The target was coenzyme PQQ synthesis protein D (PqqD) from an unclassified Roseburia.

Target sequence: MNTTKNYQLRQAAGEYWLIRMDQQRFVYEKPIMLNEVGAMIWQQYMQGQTEKGIAALLQQTYGIDDQEAYQDVQQFIRQLREQGII

Starting nanobody, numbered sequentially along its chain: QVQLVESGGGLVQAGGSLRLSCAASGRNFSTYVMGWFRQAPGKEREFVAAINMLDGRTYYADSVKGRFTISRDNAKNTVYLQMNSLKPEDTAVYYCAATRPAFIGDFKPEDARYWGQGTQVTVSS

Backbone model:
């Protein structure tokens, strides 16, 4: 039923990391490395932004074609779901 | 349609050099991490080197540090692997790969979304 895990985003050594947290006890899992683009998608998605809204931000920020940015956001969110992160 | 096409493989004596190329097409890769994996007979596919196409940051497996250099040419949408001081242990099929957009992972084959067909590198003693 509850597949939600608690991940927090941290920046270290010029990279971004998703680190799993457990409220009651230590759960040791290897951090997941993201680049700057991934960190931005994660932060926006966790704040409740739509995939289309995030894609528009990617286009504005990095100059990525609107259709490709939307595809990139969708693929990233799918990856997070497949890995159980969201 | 996305394609990654490797070239530059071949037969070379130990101590020699080769330069691999990976020409990418079919989309914008500027936010991807691109790089190289290799697979020797009877072994698992292993990470060699990667470059962040956005900021140019590079990553290397310990076994190739100081001998291999990864680089990019954004105008040609191409990634290169300069391989110097080659050893028989470097013999493998070399595959170009692009990671999922925005998600680098820990440089496992599972982190790649797109793969090339591979190019054979054979280093004779």
């Amino acid at each position: 039923m509850n597949t939600t895990k608690n991940y927090q985003l941290r920046q270290a050594a010029g990279e971004y990391w998703l680190i799993r947290m457990d409220q009651q006890r230590f759960v040791y899992e290897k951090p997941i490395m993201l680049n700057e683009v991934g960190a931005m998608i994660w932060q926006q998605y966790m704040q409740g932004q739509t995939e289309k809204g995030i894609a528009a931000l990617l286009q504005q920020t990095y100059g990525i074609d609107d259709q490709e940015a939307y595809q990139d956001v969708q693929q990233f969110i799918r990856q997070l779901r497949e890995q159980g992160i969201i | 349609q996305v394609q990654l096409v490797e070239s530059g493989g071949g037969l070379v004596q130990a101590g020699g050099s080769l330069r691999l190329s990976c020409a990418a097409s079919g989309r914008n890769f500027s936010t991807y991490v691109m790089g190289w994996f290799r697979q020797a007979p009877g072994k698992e596919r292993e990470f060699v080197a990667a470059i962040n196409m956005l900021d140019g940051r590079t990553y290397y497996a310990d076994s190739v540090k100081g001998r291999f250099t990864i680089s990019r040419d954004n105008a040609k949408n191409t990634v290169y692997l300069q391989m110097n001081s080659l050893k028989p242990e470097d013999t493998a099929v070399y595959y170009c790969a692009a990671t999922r957009p925005a998600f680098i992972g820990d440089f496992k084959p599972e982190d790649a979304r797109y793969w090339g067909q591979g190019t054979q590198v054979t280093v004779s003693s």

Every structure and binding outcome here was predicted by computation rather than measured.

## Round 1: Two arginines

The binder's first mutations were Arg27→Tyr and Arg57→Thr. Arg27 had grazed target Glu68, while Arg57 had salt-bridged target Glu15 and hydrogen-bonded to Ala13's backbone.

The variant ranked lower than the starting design, which remained the incumbent. Tyr27 hydrogen-bonded to Glu68, but short, neutral Thr57 hardly reached Glu15, a loss that probably outweighed the gain.

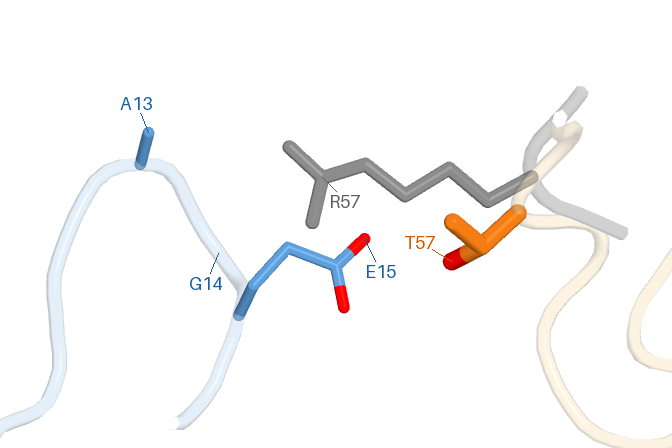
Arg57→Thr beside target Ala13, Gly14 and Glu15, with the old side chain gray, the new one orange and target residues blue. Each close-up shows one of several predicted models, with close polar atoms joined by dashes; some don't hold up in repeat predictions, and the text doesn't count them.

## Round 2: Positions 102 and 104

Ala102→Met and Ile104→Leu altered the binder's CDR3 loop, where Ala102 had nestled against target Val37 and Phe76, and Ile104 against Leu34.

The pair was computed to be unfavorable. Met102 lost alanine's packing, and Leu104 took over binder Gly105's backbone hydrogen bond to target Met33. Methionine may have been too large, displacing the loop.

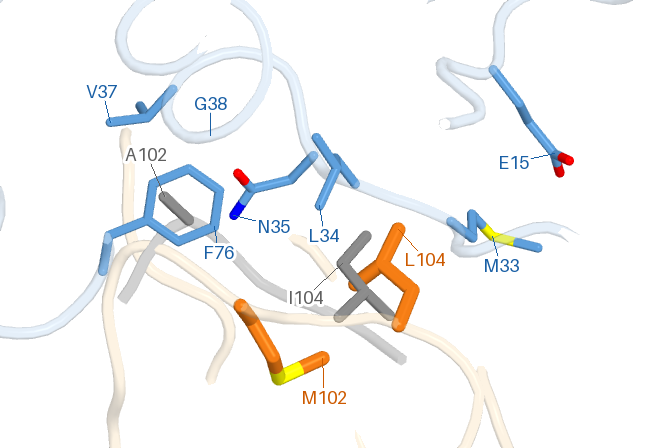
Ala102→Met and Ile104→Leu with target Met33, Leu34, Val37 and Phe76.

## Round 3: Rearranging charges

Arg27→Asn, Arg100→Val, Phe103→Glu and Asp106→Leu came together. Arg27 had brushed target Glu68, and Phe103 target Met33, Leu34 and Phe76; the others lacked steady partners.

The design ranked far lower, with no reliable binding geometry. Removing arginines and putting a carboxylate near hydrophobic residues plausibly suited this acidic, partly oily site poorly.

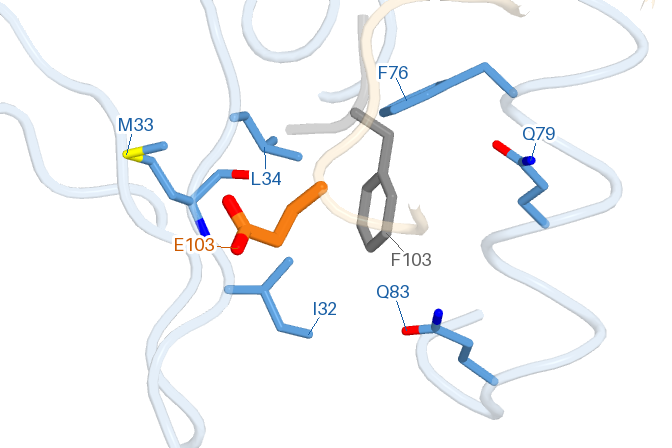
Phe103→Glu with target Met33, Leu34 and Phe76.

## Round 4: Across the three loops

Next came Asn28→Gly, Tyr32→Phe, Tyr59→Ile and Ala102→Pro. The first two positions had no consistent contacts, while Tyr59 had hydrogen-bonded to target Glu15 and Ala102 had rested on Val37 and Phe76.

The set was predicted to destabilize the complex severely. The binder could not be confidently placed, leaving the cause open, though proline may have distorted CDR3.

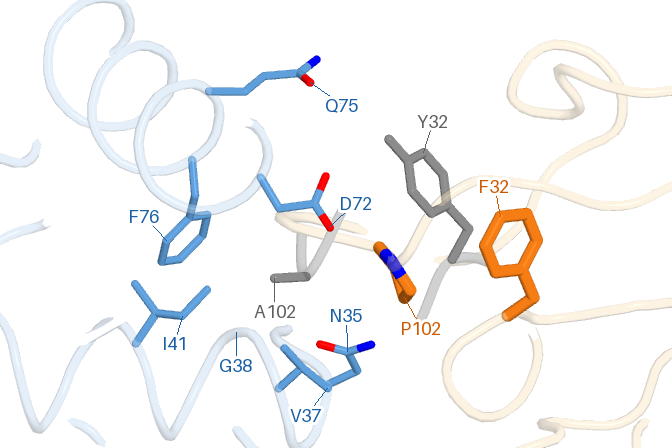
Ala102→Pro and Tyr32→Phe with target Val37, Asp72 and Phe76.

## Round 5: Proline out, proline in

Pro101→Arg replaced a residue lying against target Asp72, and Asp106→Pro one without a steady partner.

This design ranked higher and became the incumbent. Arg101 formed salt bridges with target Glu68 and Asp72, leaned on Ile64 and hydrogen-bonded through its backbone to Asn35. Pro106 only skimmed target Met33. A long, positive side chain beside acidic residues seemed the likely benefit, although neither mutation was tested alone.

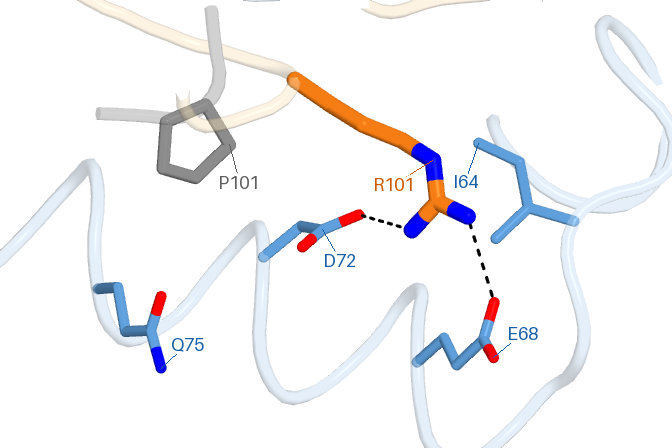
Pro101→Arg with target Ile64, Glu68 and Asp72.

## Round 6: Along CDR3

This round combined Arg100→Ser, Arg101→Thr, Phe103→Tyr and Gly105→Arg. Arg100 had grazed target Gln75 and Gln79, and Arg101 had held its new salt bridges. The backbones of Phe103 and Gly105 had bonded to target Asn35 and Met33, respectively.

The combination was expected to hurt. Thr101 still touched target Asp72 but could not form salt bridges, and Tyr103 lacked the backbone bonds. Those losses probably exceeded the value of Ser100's new packing.

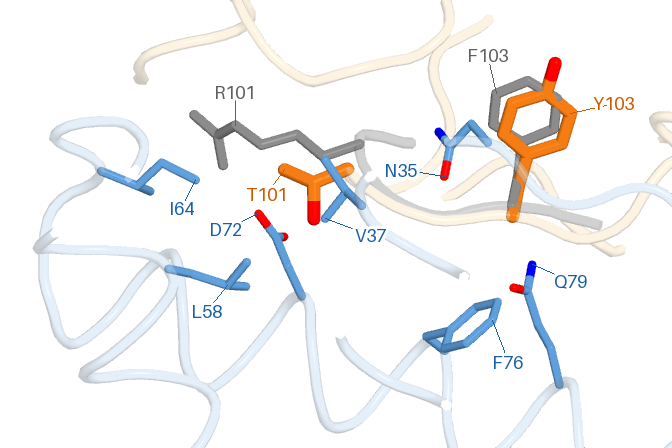
Arg101→Thr and Phe103→Tyr with target Asn35, Ile64 and Asp72.

## Round 7: Rings in the loop

The mutations were Arg100→Gly, Ala102→His, Phe103→Trp and Pro106→Tyr. Ala102 had sat against target Val37 and Phe76, and Phe103 against Asn35; the others had made only glancing contacts.

The outcome was computed to be strongly unfavorable, and no dependable pose emerged. Histidine perhaps overfilled alanine's space, though any of the four could have contributed.

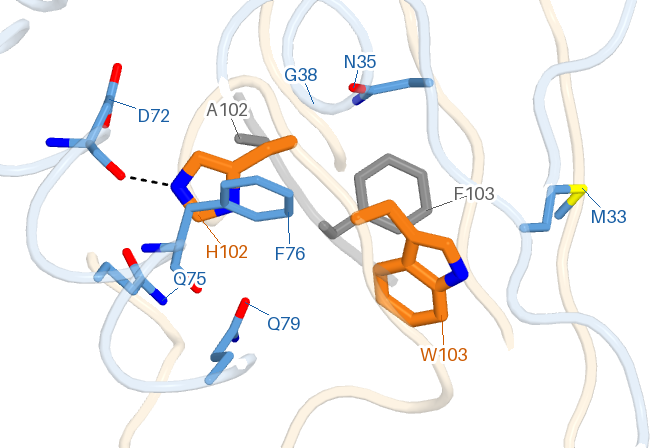
Ala102→His and Phe103→Trp with target Asn35, Gly38 and Phe76.

## Round 8: CDR2 and CDR3 together

Arg57→Tyr and Tyr59→Ala replaced partners of target Glu15. Alongside came Gly105→Phe, at the backbone bond to target Met33, and Asp111→Glu, at a faint contact with Gln79.

The variant ranked far below the incumbent and had no trustworthy docking arrangement. Losing the Glu15 partners or crowding the glycine position could explain this.

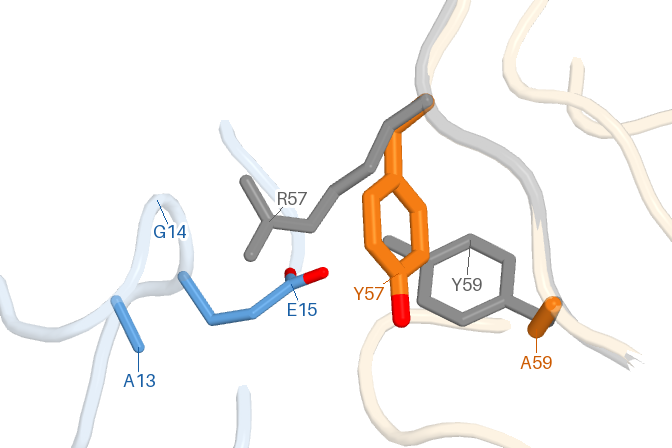
Arg57→Tyr and Tyr59→Ala laid onto the earlier design's pose, beside target Ala13, Gly14 and Glu15.

## Round 9: A proline and a hydroxyl

Leu54→Pro was paired with Phe103→Tyr. Leu54 had lightly touched target Glu36 and Tyr62, while Phe103 had packed against and backbone-bonded to Asn35.

Together they were predicted to stabilize the complex greatly, and both were kept. Tyr103 retained those bonds and extended its packing to target Met33 and Leu34; Pro54 had no steady contact. Binder Asn52, Asp62 and Thr99 gained polar links to target Asn35, Lys30 and Gln75, respectively, although Arg57 lost its salt bridge.

The benefit may have come from this wider adjustment. Tyrosine had also appeared in round 6, so it did not guarantee improvement.

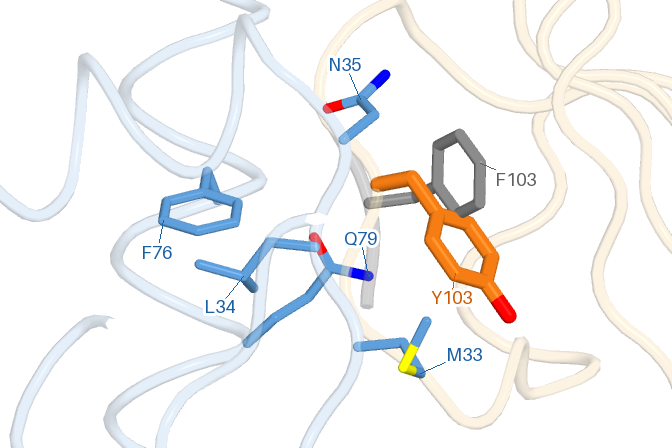
Phe103→Tyr with target Met33, Leu34 and Asn35.

## Round 10: Positions 103 and 113

Tyr103→Val removed the ring lying along target Met33 to Asn35, while Arg113→Gln changed a residue just reaching target Gln75.

The ranking fell sharply. Val103 kept the backbone bonds but lost the Met33 and Leu34 packing, and the binder shifted, with Gln113 hydrogen-bonding to target Glu68. Valine probably offered too little surface to replace the ring.

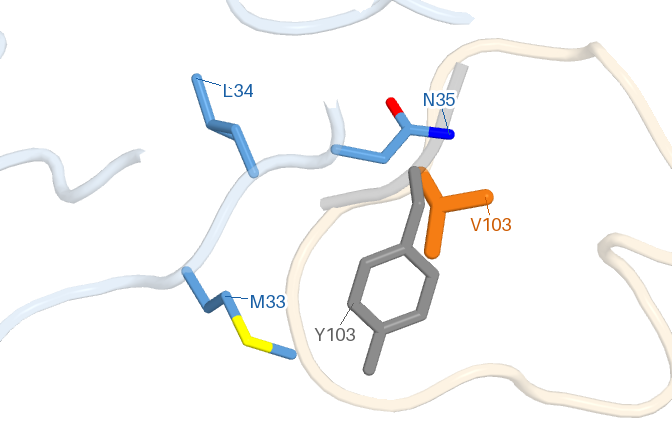
Tyr103→Val with target Met33, Leu34 and Asn35.

## Round 11: Positions 32 and 111

Tyr32→Val accompanied Asp111→Asn. Tyr32 had brushed target Glu68, and Asp111 had hydrogen-bonded to target Gln79 near the similarly charged Glu82.

These mutations were expected to hurt. Neither new residue held a contact, and the binder moved. Any relief of charge repulsion apparently failed to offset the lost interactions.

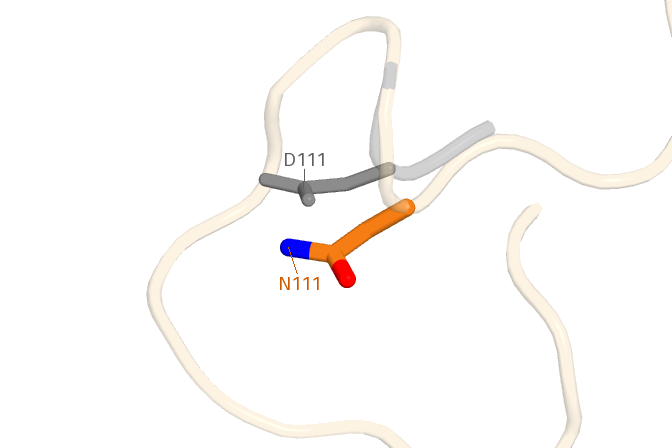
Asp111→Asn, with the old binder laid onto the new pose and no target residue close enough to draw.

## Round 12: Lysine for arginine

Arg100→Lys and Arg101→Lys preserved charge. Both arginines had by now been salt-bridging target Glu68 and Asp72, with Arg100 also hydrogen-bonding to Gln71.

The swap was predicted to destabilize the complex. In a shifted pose, neither lysine made those bridges, and Lys100 turned to target Tyr62. Arginine's broad guanidinium group, able to donate hydrogen bonds in several directions, probably mattered beyond its charge.

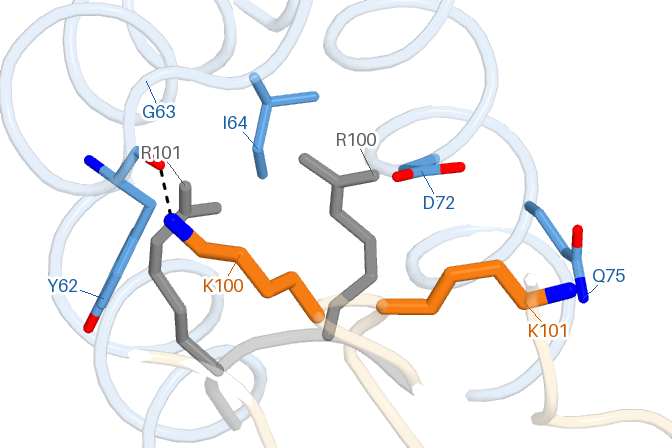
Arg100→Lys and Arg101→Lys near target Tyr62, Ile64 and Asp72, with the old binder laid onto the new pose.

## Round 13: Trading polarity

Tyr59→Arg, Arg100→Leu, Ile104→Thr and Gly105→Ser followed. Tyr59 and Gly105 had contacted target Met33, Arg100 the acidic patch, and Ile104 a surface including target Ile32, Leu34 and Phe76.

This set was computed to be highly unfavorable. Arg59 and Ser105 touched Met33 in an altered pose, but Leu100 scarcely reached target Asp72 and Thr104 disengaged. Losing both salt bridges and hydrophobic packing was the likely cost.

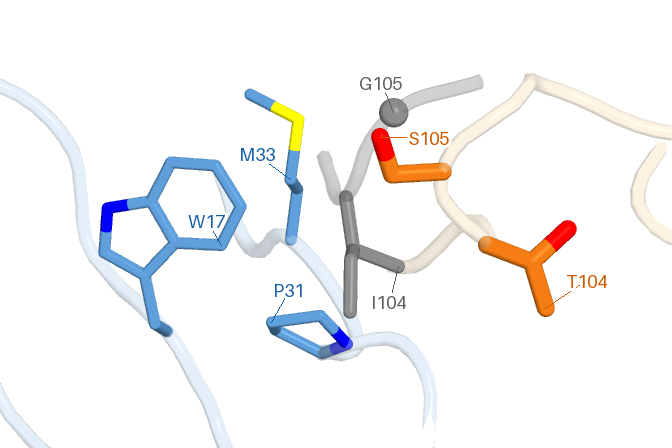
Ile104→Thr and Gly105→Ser near target Trp17, Pro31 and Met33, with the old binder laid onto the new pose.

## Round 14: Aromatics for arginines

The binder received Arg57→His and Arg101→Trp. Arg57 had bonded to target Gly14's backbone, and Arg101 had bridged Glu68 and Asp72.

The design ranked far lower, without a credible pose. Tryptophan's bulk and lack of charge plausibly mismatched the acidic patch, though histidine's share was unknown.

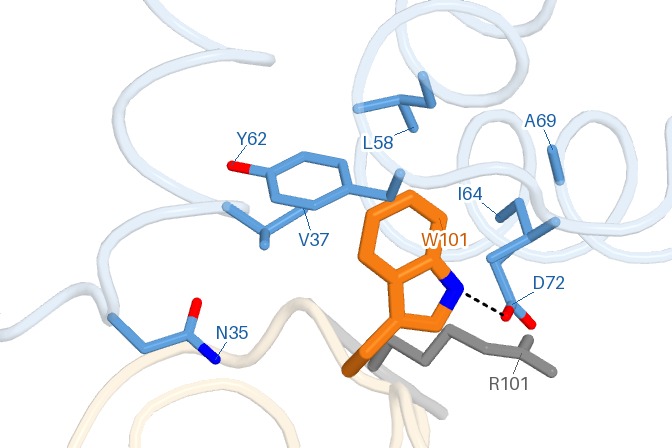
Arg101→Trp with target Asn35, Ile64 and Asp72.

## Round 15: Around the rim

Val33→Asp, Met53→Phe, Lys108→Ser and Pro109→Ala changed peripheral residues. Val33 had grazed target Asn35, and Lys108 target Gln83; the others had no regular partners.

The group was expected to help, and all four entered the incumbent. Phe53 settled against target Val37 and Tyr62, Asp33 still only grazed Asn35, and Ser108 and Ala109 held no contacts. Binder Arg27 regained a salt bridge to target Glu68, while some CDR2 contacts disappeared. The added aromatic packing was a plausible, but unisolated, cause.

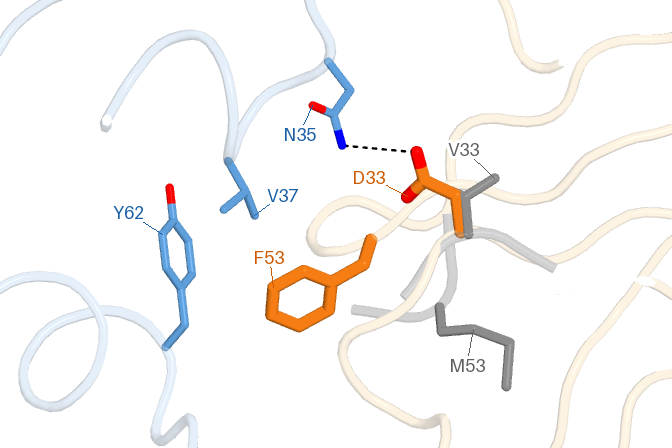
Met53→Phe and Val33→Asp near target Asn35, Val37 and Tyr62, with the old binder laid onto the new pose.

## Round 16: Alanines and a tyrosine

Pro54→Ala, Tyr59→Ala, Ile104→Ala and Asp111→Tyr were combined. On the target, Pro54 had touched Glu36, Tyr59 had bonded to Glu15, Ile104 had covered Leu34, Phe76 and Leu80, and Asp111 had skimmed Gln79.

A large destabilization was predicted. Ala54 kept its contact and Tyr111 hydrogen-bonded to Gln79, but Ala59 lost Glu15 and Ala104 only brushed its surroundings. The shortened side chains at 59 and 104 were the likeliest culprits.

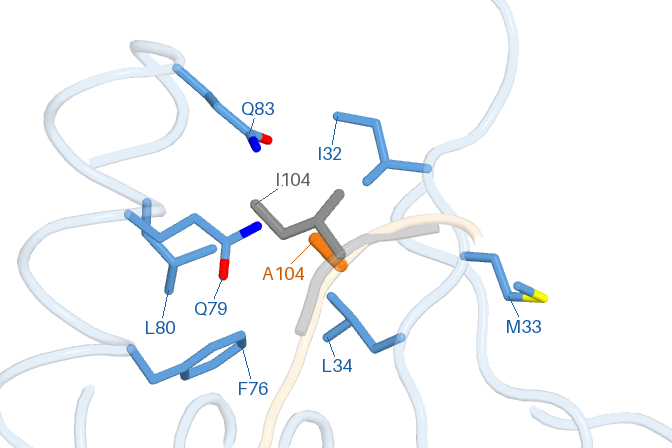
Ile104→Ala with target Leu34, Phe76 and Leu80.

## What PqqD wants from a binder

The round 15 design was best overall, ranking far above the start. It carried Val33→Asp, Met53→Phe, Leu54→Pro, Pro101→Arg, Phe103→Tyr, Asp106→Pro, Lys108→Ser and Pro109→Ala.

Final sequence: QVQLVESGGGLVQAGGSLRLSCAASGRNFSTYDMGWFRQAPGKEREFVAAINFPDGRTYYADSVKGRFTISRDNAKNTVYLQMNSLKPEDTAVYYCAATRRAYIGPFSAEDARYWGQGTQVTVSS

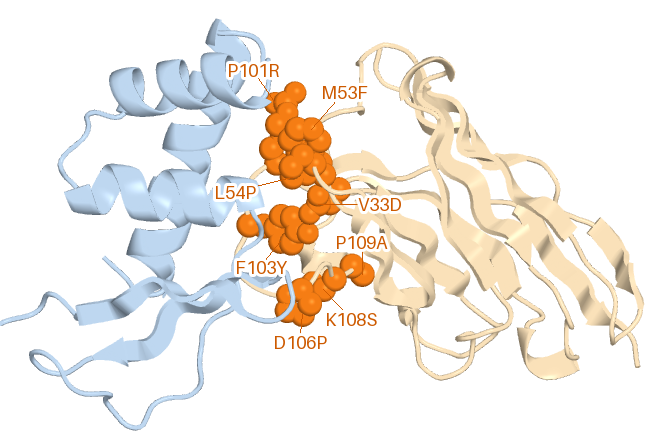
The final complex, with the target pale blue, the binder pale orange and side chains differing from the start as orange spheres.

The predictions favored an interface carried by CDR3: arginine at 101 for target Glu68 and Asp72, small alanine at 102 against Val37 and Phe76, tyrosine at 103 along Asn35, and isoleucine at 104 across Leu34, Phe76 and Leu80. The backbones of binder Tyr103 and Gly105 paired with the target's loop at Asn35 and Met33. Binder Phe53 and Pro54 added packing, while Arg27 and Tyr59 engaged target carboxylates.

Because mutations always came in groups, individual preferences remained inferences. Even so, the predictions argued against enlarging binder Ala102, shrinking the side chains at 103 or 104, and replacing Arg100 or Arg101, even with lysine.